Edits to a minibinder against dihydrodipicolinate reductase

The target is dihydrodipicolinate reductase from Enterobacterales, represented by this sequence: MHDANIRVAIAGAGGRMGRQLIQAALALEGVQLGAALEREGSSLLGSDAGELAGAGKTGVTVQSSLDAVKDDFDVFIDFTRPEGTLNHLAFCRQHGKGW

The starting design is an 84-residue minibinder: EKKEELLYIINIFPKKSDDVIRVEIWKNKKKNRYTLYVYIVPADEDGEEFFDYYDEYYEIYYSFESDSLKEIEKEILKEVRELL

This is the structural model for those sequences.
């Protein structure tokens, strides 16, 4: 059933792939940008994800807490290094039942 | 031989499924083409062992080739849309 947009959360939003995926999410029919994430300590936290990607303001700010945006997405996309991926997987397993 | 280079590993976590969708993007250095490989990682394994590059437990669910990285990026989101 695809009668609503799929909201994506993109990890590593400031990286080359992250910015490209943000652009694609903003352009693709049936998909919307629900959340954008970077690691704790990133200088990009608080930035507008659309401006970061060169696509203009979106109102979606880069955050470091998946819990803070857990109600804003339907699917989480993580392309960080394997070490960071394991941490995000563990979080999703813990919160998969209570998104 | 180093004809292909792994550029990105992407793990996709649908809220409504315990499965993990693993995506790999490879670049063919001789042809300047990109290949997208999509794998479905079963929920029973917790997913940790499936992030190893030497994974003999995965079968390719879907693949897509293009000379445009932007087209590859859109295809990832199309697959996300279709798999949810």
């Amino acid at each position: 059933m695809h009668d609503a947009n799929i909201r994506v959360a993109i990890a590593g939003a400031g990286g080359r792939m992250g910015r490209q995926l943000i652009q694609a999410a903003l352009a693709l029919e049936g998909v919307q940008l629900g959340a954008a994430l970077e690691r704790e300590g990133s200088s990009l936290l608080g930035s507008d994800a659309g401006e970061l990607a060169g696509a203009g303001k979106t109102g979606v700010t880069v955050q470091s807490s998946l819990d803070a945006v857990k109600d804003d997405f339907d699917v989480f996309i993580d392309f960080t290094r394997p070490e960071g991926t394991l941490n995000h997987l563990a979080f999703c397993r813990q919160h998969g039942k209570g998104w | 031989e180093k004809k292909e280079e792994l550029l990105y590993i992407i793990n996709i976590f649908p809220k409504k499924s315990d499965d993990v969708i693993r995506v790999e993007i490879w670049k063919n250095k001789k042809k300047n083409r990109y290949t997208l490989y999509v794998y479905i990682v079963p929920a029973d394994e917790d997913g940790e062992e499936f992030f190893d590059y030497y994974d003999e437990y995965y079968e390719i669910y879907y693949s897509f080739e293009s000379d445009s990285l932007k087209e590859i990026e859109k295809e990832i989101l199309k697959e996300v849309r279709e798999l949810l």

The site comprises the target strand from V75 to T80, the helix carrying M17, L21 and A24, and nearby loops. The binder's first strand pairs with the target strand through backbone hydrogen bonds, while the binder's helix lays E73, L77 and R81 along the target helix and the loop that follows. All structures and binding effects here are model predictions, and experiments might show otherwise.

With the first candidate, E73V, the binder ends up with better predicted binding than the starting design. On the binder's helix, glutamate lies against target M17 and Q20; valine keeps both and also reaches L21. A small nonpolar side chain probably suits this largely hydrophobic patch better than a carboxylate, which is costly to withdraw from water. This design becomes the running best.

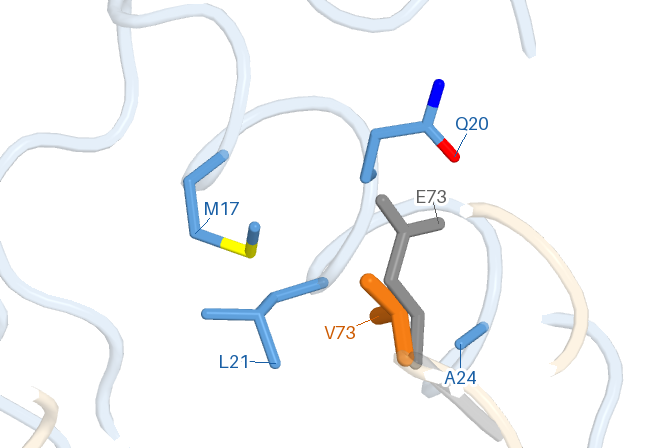
E73V, with the old side chain in gray, the new one in orange, and target M17, Q20, L21 and A24 in blue. These views use one predicted model apiece and draw its polar contacts as dashes; the description keeps to bonds found in a majority of the models.

Carrying L7Q, the binder is predicted to be no different in affinity from the running best. The leucine, in the first strand, has no stable contact with the target, and glutamine only grazes target R81 and P82, apparently too lightly to matter. The edit is not kept.

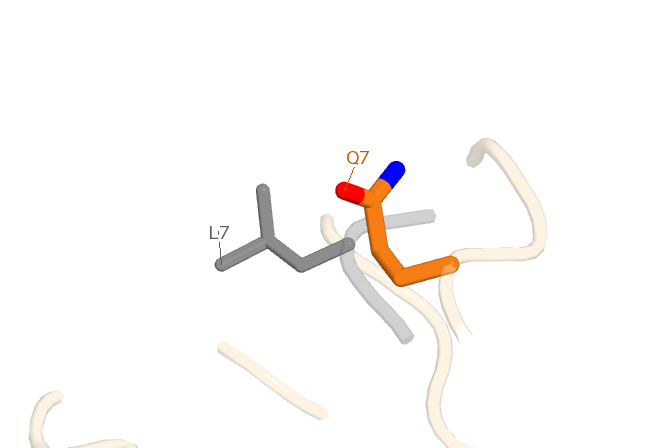
L7Q, with no target residue near enough to be drawn.

Together, F13Y, A43Q and R81K appear to have no effect on modelled binding. Tyrosine keeps the first strand's backbone hydrogen bond and packing with target F76 but loses L89 and C92. Lysine, on the helix, still bonds to the backbone of target E29 and touches G30 and V31. As the pose shifts, it gives up target L28, which binder L77 picks up. Binder loop position 43 stays off the interface. None of the edits is retained.

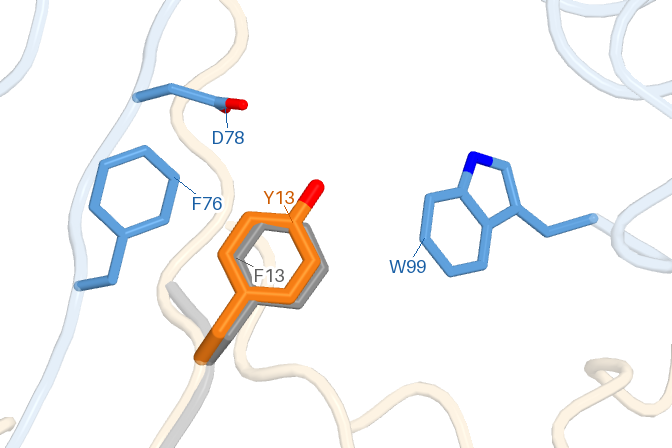
F13Y near target F76, D78 and W99, with the old binder overlaid on the new pose.

The predicted consequence of D55E is preserved binding. Neither acidic side chain engages the target from this binder loop. The pose moves and binder L77 meets target L28, without evident benefit, so D55 stays.

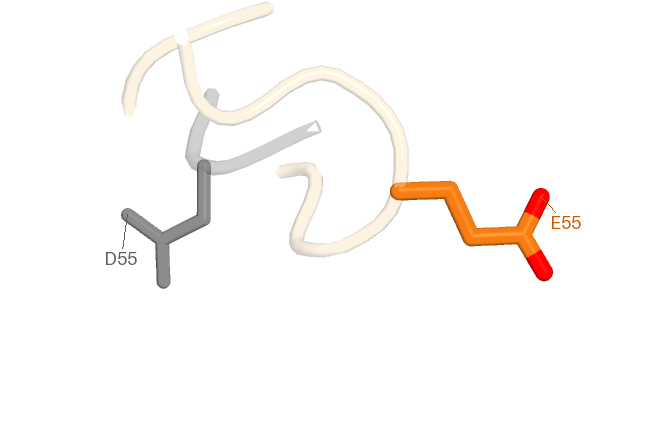
D55E, with the old binder overlaid on the new pose and no target residue in range.

As for K70E, L77I and R81K, all on the helix, the binder is expected to bind about as well as before. Isoleucine keeps target L21 and A24 and trades A25 for L28 and V31. Binder positions 78 and 81 both lose target L28, and position 70 loses a faint contact with target Q20. The gains and losses may roughly cancel, and the running best is unchanged.

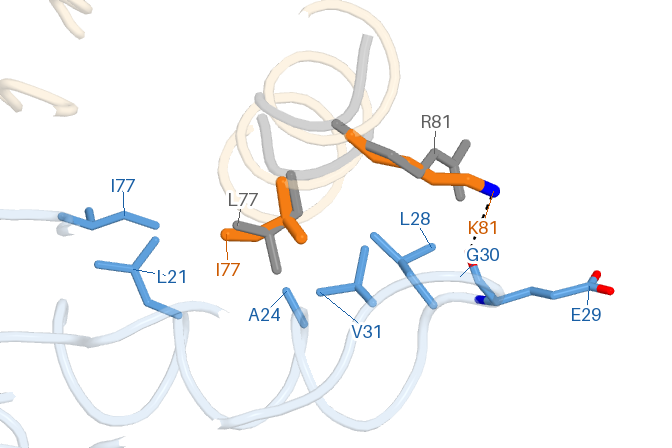
L77I and R81K among target L21, A24, L28, E29, G30 and V31.

Carrying I10L and Y61V, the design is predicted to be a stronger binder than the running best. At first-strand position 10, leucine keeps target F79 and exchanges M17 for L21, while binder L77 gains target L28. Position 61, in the binder's fourth strand, has no lasting target contact in either form. Leucine may fit better between the target's strand and helix, but the effects of the two edits cannot be separated. Both are carried forward.

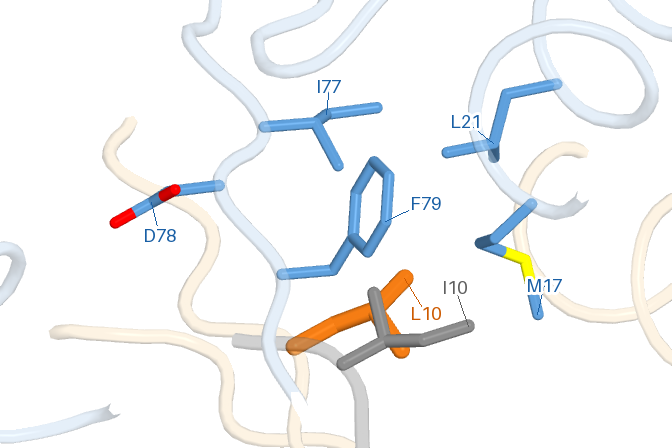
I10L beside target M17, L21, I77 and F79.

L10H with N11L appears to impair predicted binding severely. In a shifted pose, histidine contacts target M17, I77 and F79 but loses L21. Binder position 11 keeps its hydrogen bond to target D78, which involves only backbone atoms. A polar ring in hydrophobic surroundings is a plausible cause, although N11L may contribute. The pair is discarded.

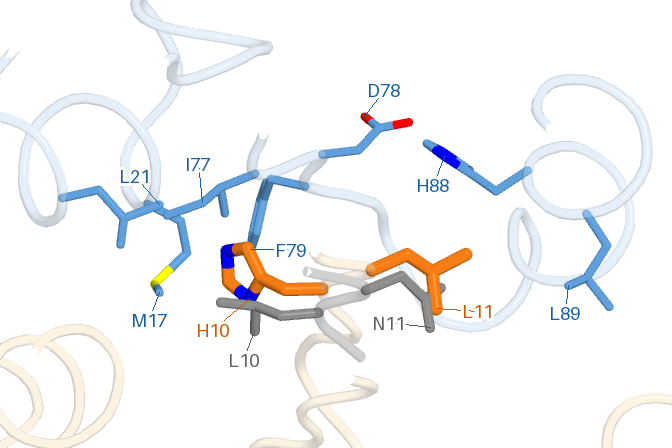
L10H and N11L with target M17, L21, I77, D78 and F79.

The computed consequence of R22S is weakened binding. Neither arginine nor serine at this position in the binder's second strand holds a steady contact with the target, so the contacts do not explain the loss. R22 is retained.

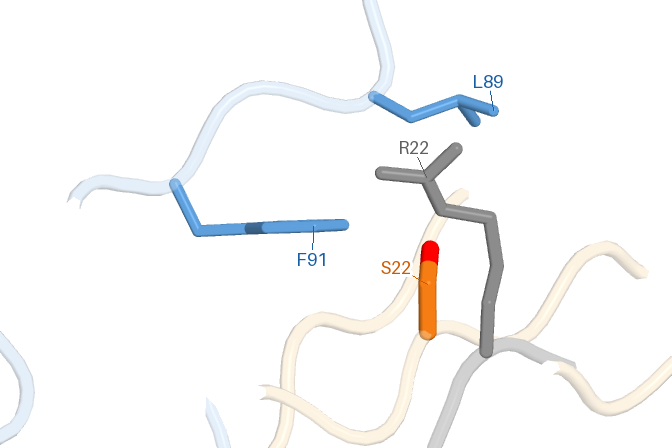
R22S, with target L89 and F91 in view.

With D18P and V73L, the binder ends up with much the same predicted affinity. Loop position 18 remains off the interface, and leucine meets target M17, Q20 and L21 just as valine does. The pose shifts, with binder L6 gaining target N87 and binder L77 losing target L21. The patch seems to accept either aliphatic residue, and neither edit is adopted.

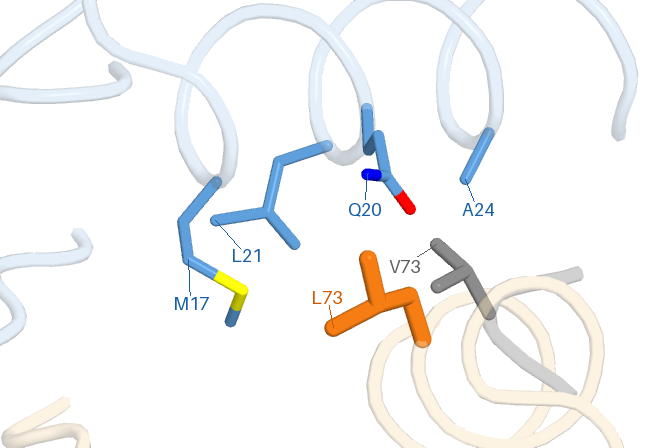
V73L against target M17, Q20, L21 and A24.

Carrying K70E alone, the binder is expected to match the running best. The helix lysine brushes target Q20 and Q23, and glutamate brushes only Q20. Charge reversal probably matters little at such a peripheral position beside uncharged residues. The edit is set aside.

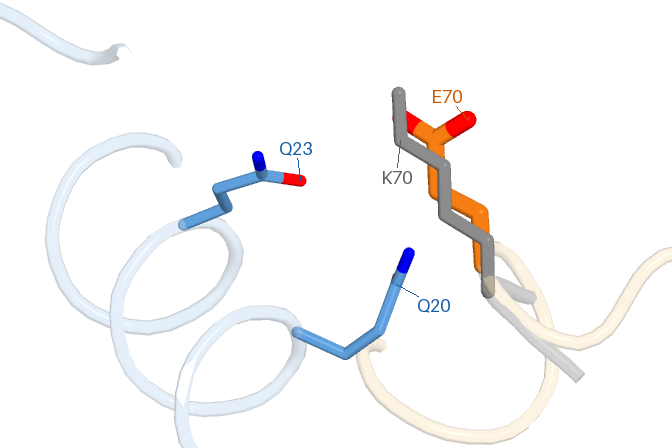
K70E near target Q20 and Q23.

D18P and F51V, both in binder loops, appear to leave computed binding unchanged. Proline again makes no persistent contact. The smaller valine loses the phenylalanine's contact with target L89, while a change in pose brings binder Y37 against target F91, possibly in compensation. Neither edit is kept.

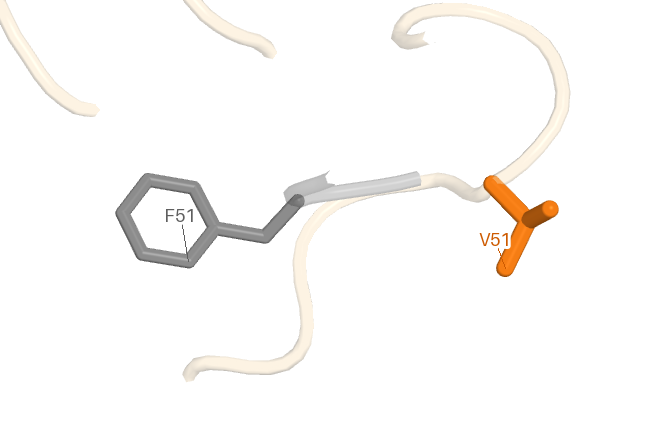
F51V, with the old binder superposed on the new pose and no target residue close enough to show.

The predicted consequence of K15F and R81Y is greatly weakened binding. Binder K15, in the loop after the first strand, hydrogen-bonds to the backbone of target K70, F73 and D74; phenylalanine merely rests against D74. Tyrosine keeps the arginine's contacts with target I6, G30 and V31 but loses its bond to the E29 backbone, and the pose shifts. The lost hydrogen bonds are a likely cause, though each edit's share is unknown. Both are rejected.

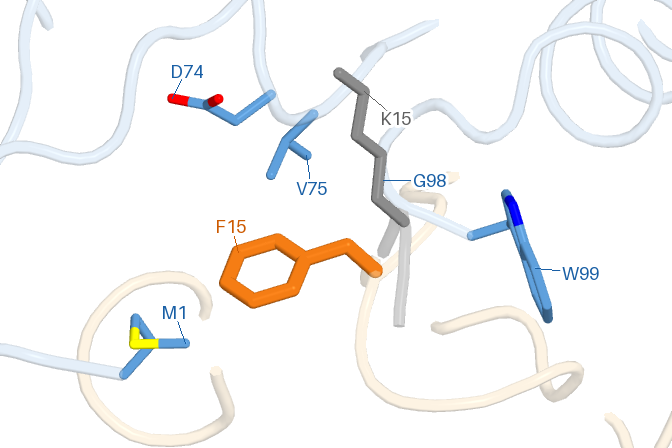
K15F near target D74, V75 and W99, with the old binder overlaid on the new pose.

As for L10H, K70Q and V73K, the binder ends up with far worse predicted binding. It cannot be placed reliably on the target, so its new contacts are unknown. In the running best, L10 and V73 together cover target M17, Q20, L21 and F79, and making them polar or charged probably costs more than altering peripheral binder K70. The running best stands.

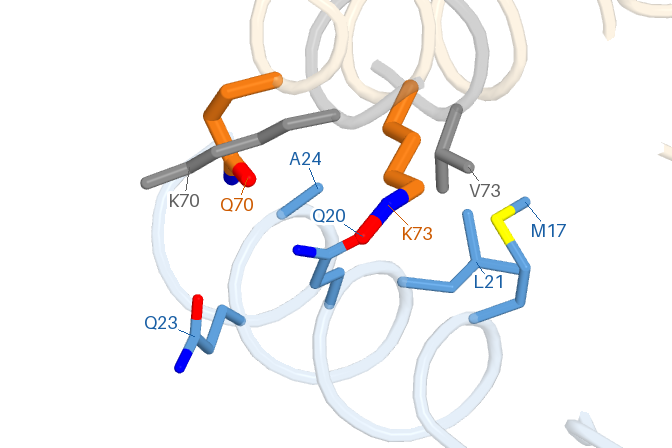
V73K and K70Q, drawn with target M17, Q20, L21, Q23 and A24.

Carrying R22E and L77F, the design is predicted to be a weaker binder than the running best. Phenylalanine keeps target L21, A24, A25 and L28 and adds V8, V31 and I77, but the pose shifts and binder K78 loses target L28. The ring may be too bulky. However, R22S is already unfavorable alone, so R22E could be responsible despite making no steady contact. Neither edit goes forward.

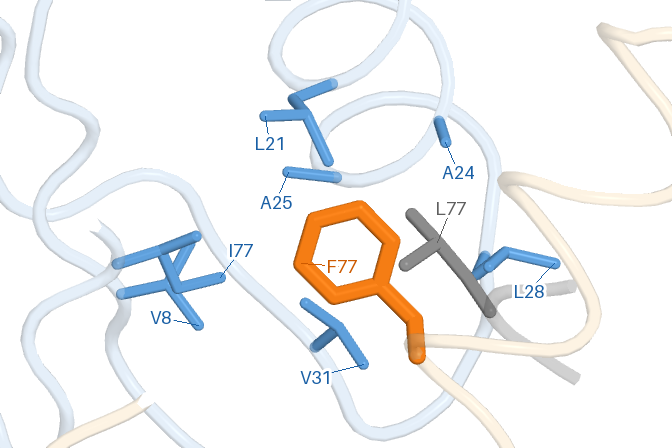
L77F among target V8, L21, A24, A25, L28, V31 and I77.

L10P, F13Q and K15I appear to impair modelled binding. Proline keeps target F79 but loses L21, glutamine preserves the contacts with target F76, and isoleucine keeps the backbone bond to target D74 but not the bonds to K70 and F73. In the altered pose, binder I9 loses its backbone bond to target T80, and binder L6 and V73 lose target P82 and M17, respectively. Proline's poor fit in strands and the missing lysine amino group may both contribute. The edits are dropped.

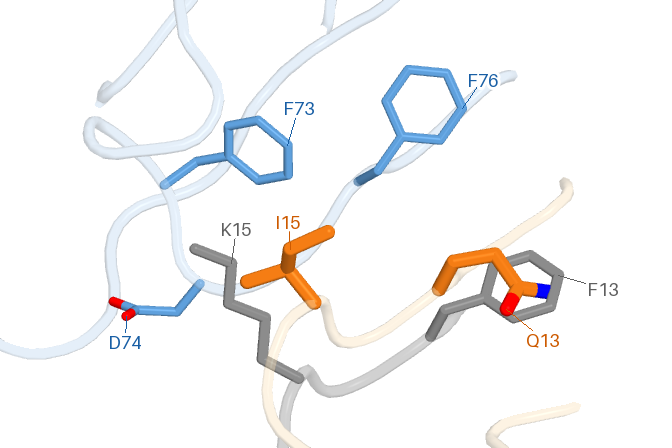
K15I and F13Q beside target F73, D74 and F76, with the old binder superposed on the new pose.

The expected consequence of F13R is preserved binding. Arginine maintains the backbone bond and packing with target F76 and adds a salt bridge to D78. As the pose adjusts, binder N11 gains a hydrogen bond to target D78, and target L28 passes from binder L77 to binder R81. The new polar contacts may only repay the cost of displacing water. F13 stays.

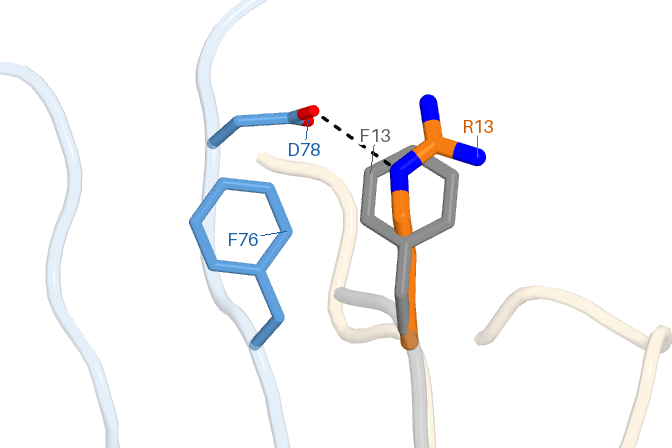
F13R with target F76 and D78, with the old binder overlaid on the new pose.

As for L77K, the binder ends up with much poorer predicted binding. Leucine on the binder's helix nestles among target L21, A24, A25 and L28, whereas the lysine candidate yields no dependable pose from which to read contacts. These nonpolar side chains offer a charged amino group no partner, so burying it is probably too costly. L77 remains.

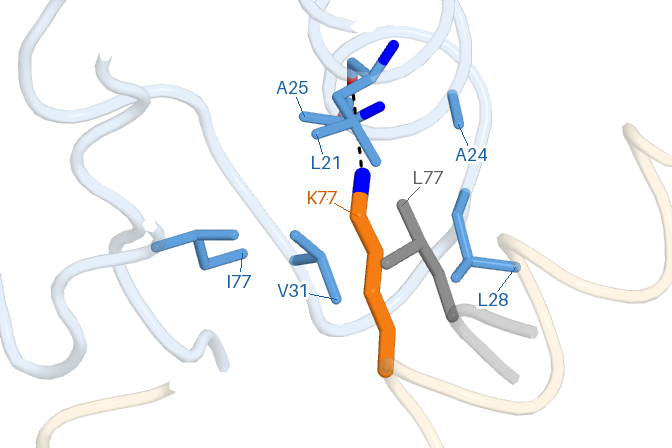
L77K, drawn with target L21, A24, A25, L28, V31 and I77.

Carrying K3N, E4L and F50E, the design is predicted to be a stronger binder than the running best. Binder positions 3 and 50 lie in loops and position 4 in the first strand, and none contacts the target consistently before or after. The contacts leave the gain unexplained, and no single edit can be credited. All three are kept.

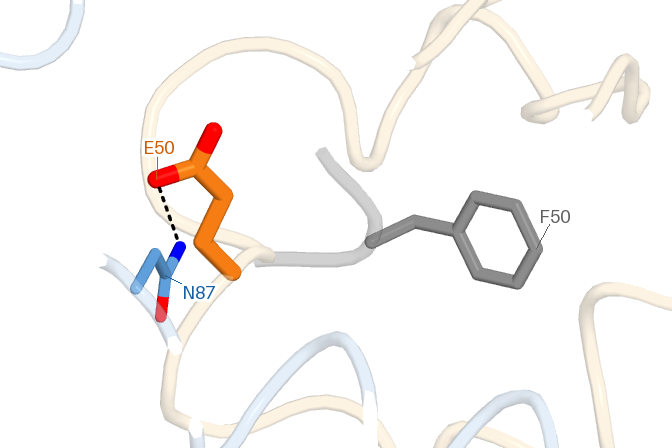
F50E near target N87, with the old binder overlaid on the new pose.

This last candidate is the best design overall. It carries K3N, E4L, I10L, F50E, Y61V and E73V, and is predicted to bind far better than the starting design. Its sequence is: EKNLELLYILNIFPKKSDDVIRVEIWKNKKKNRYTLYVYIVPADEDGEEEFDYYDEYYEIVYSFESDSLKEIVKEILKEVRELL

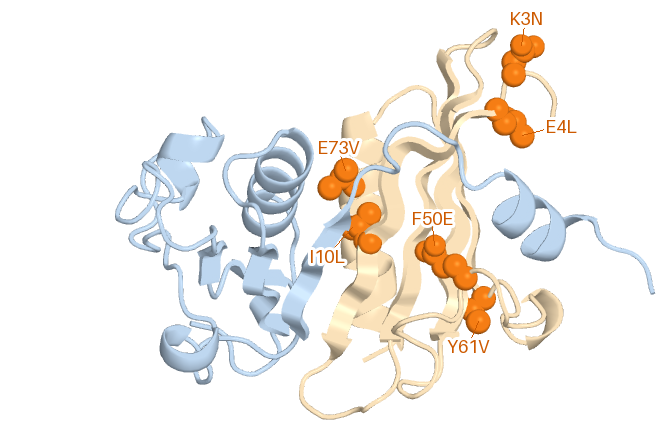
The whole final complex, with the target in pale blue, the binder in pale orange and the side chains that differ from the start as orange spheres.

The predictions favor a binder whose first strand pairs with the target, with backbone hydrogen bonds from binder positions 9, 11 and 13 to target T80, D78 and F76. Beside this pairing, they favor aliphatic side chains on the target's hydrophobic surface: leucine at binder position 10 against target L21 and F79, valine or leucine at 73 against target M17 and L21, and leucine or isoleucine at 77 against target A24 and L28. At the edges they favor long hydrogen-bond donors that reach the target backbone, namely lysine at binder position 15 and arginine or lysine at 81. Binder positions 13 and 70 tolerate varied chemistry, while binder R22 is preferred for reasons the contacts do not reveal.

The predictions disfavor charge at binder positions 73 and 77. On the less direct evidence of combined edits, they also disfavor histidine or proline at 10, nonpolar residues at 15, and aromatic rings at 77 or 81.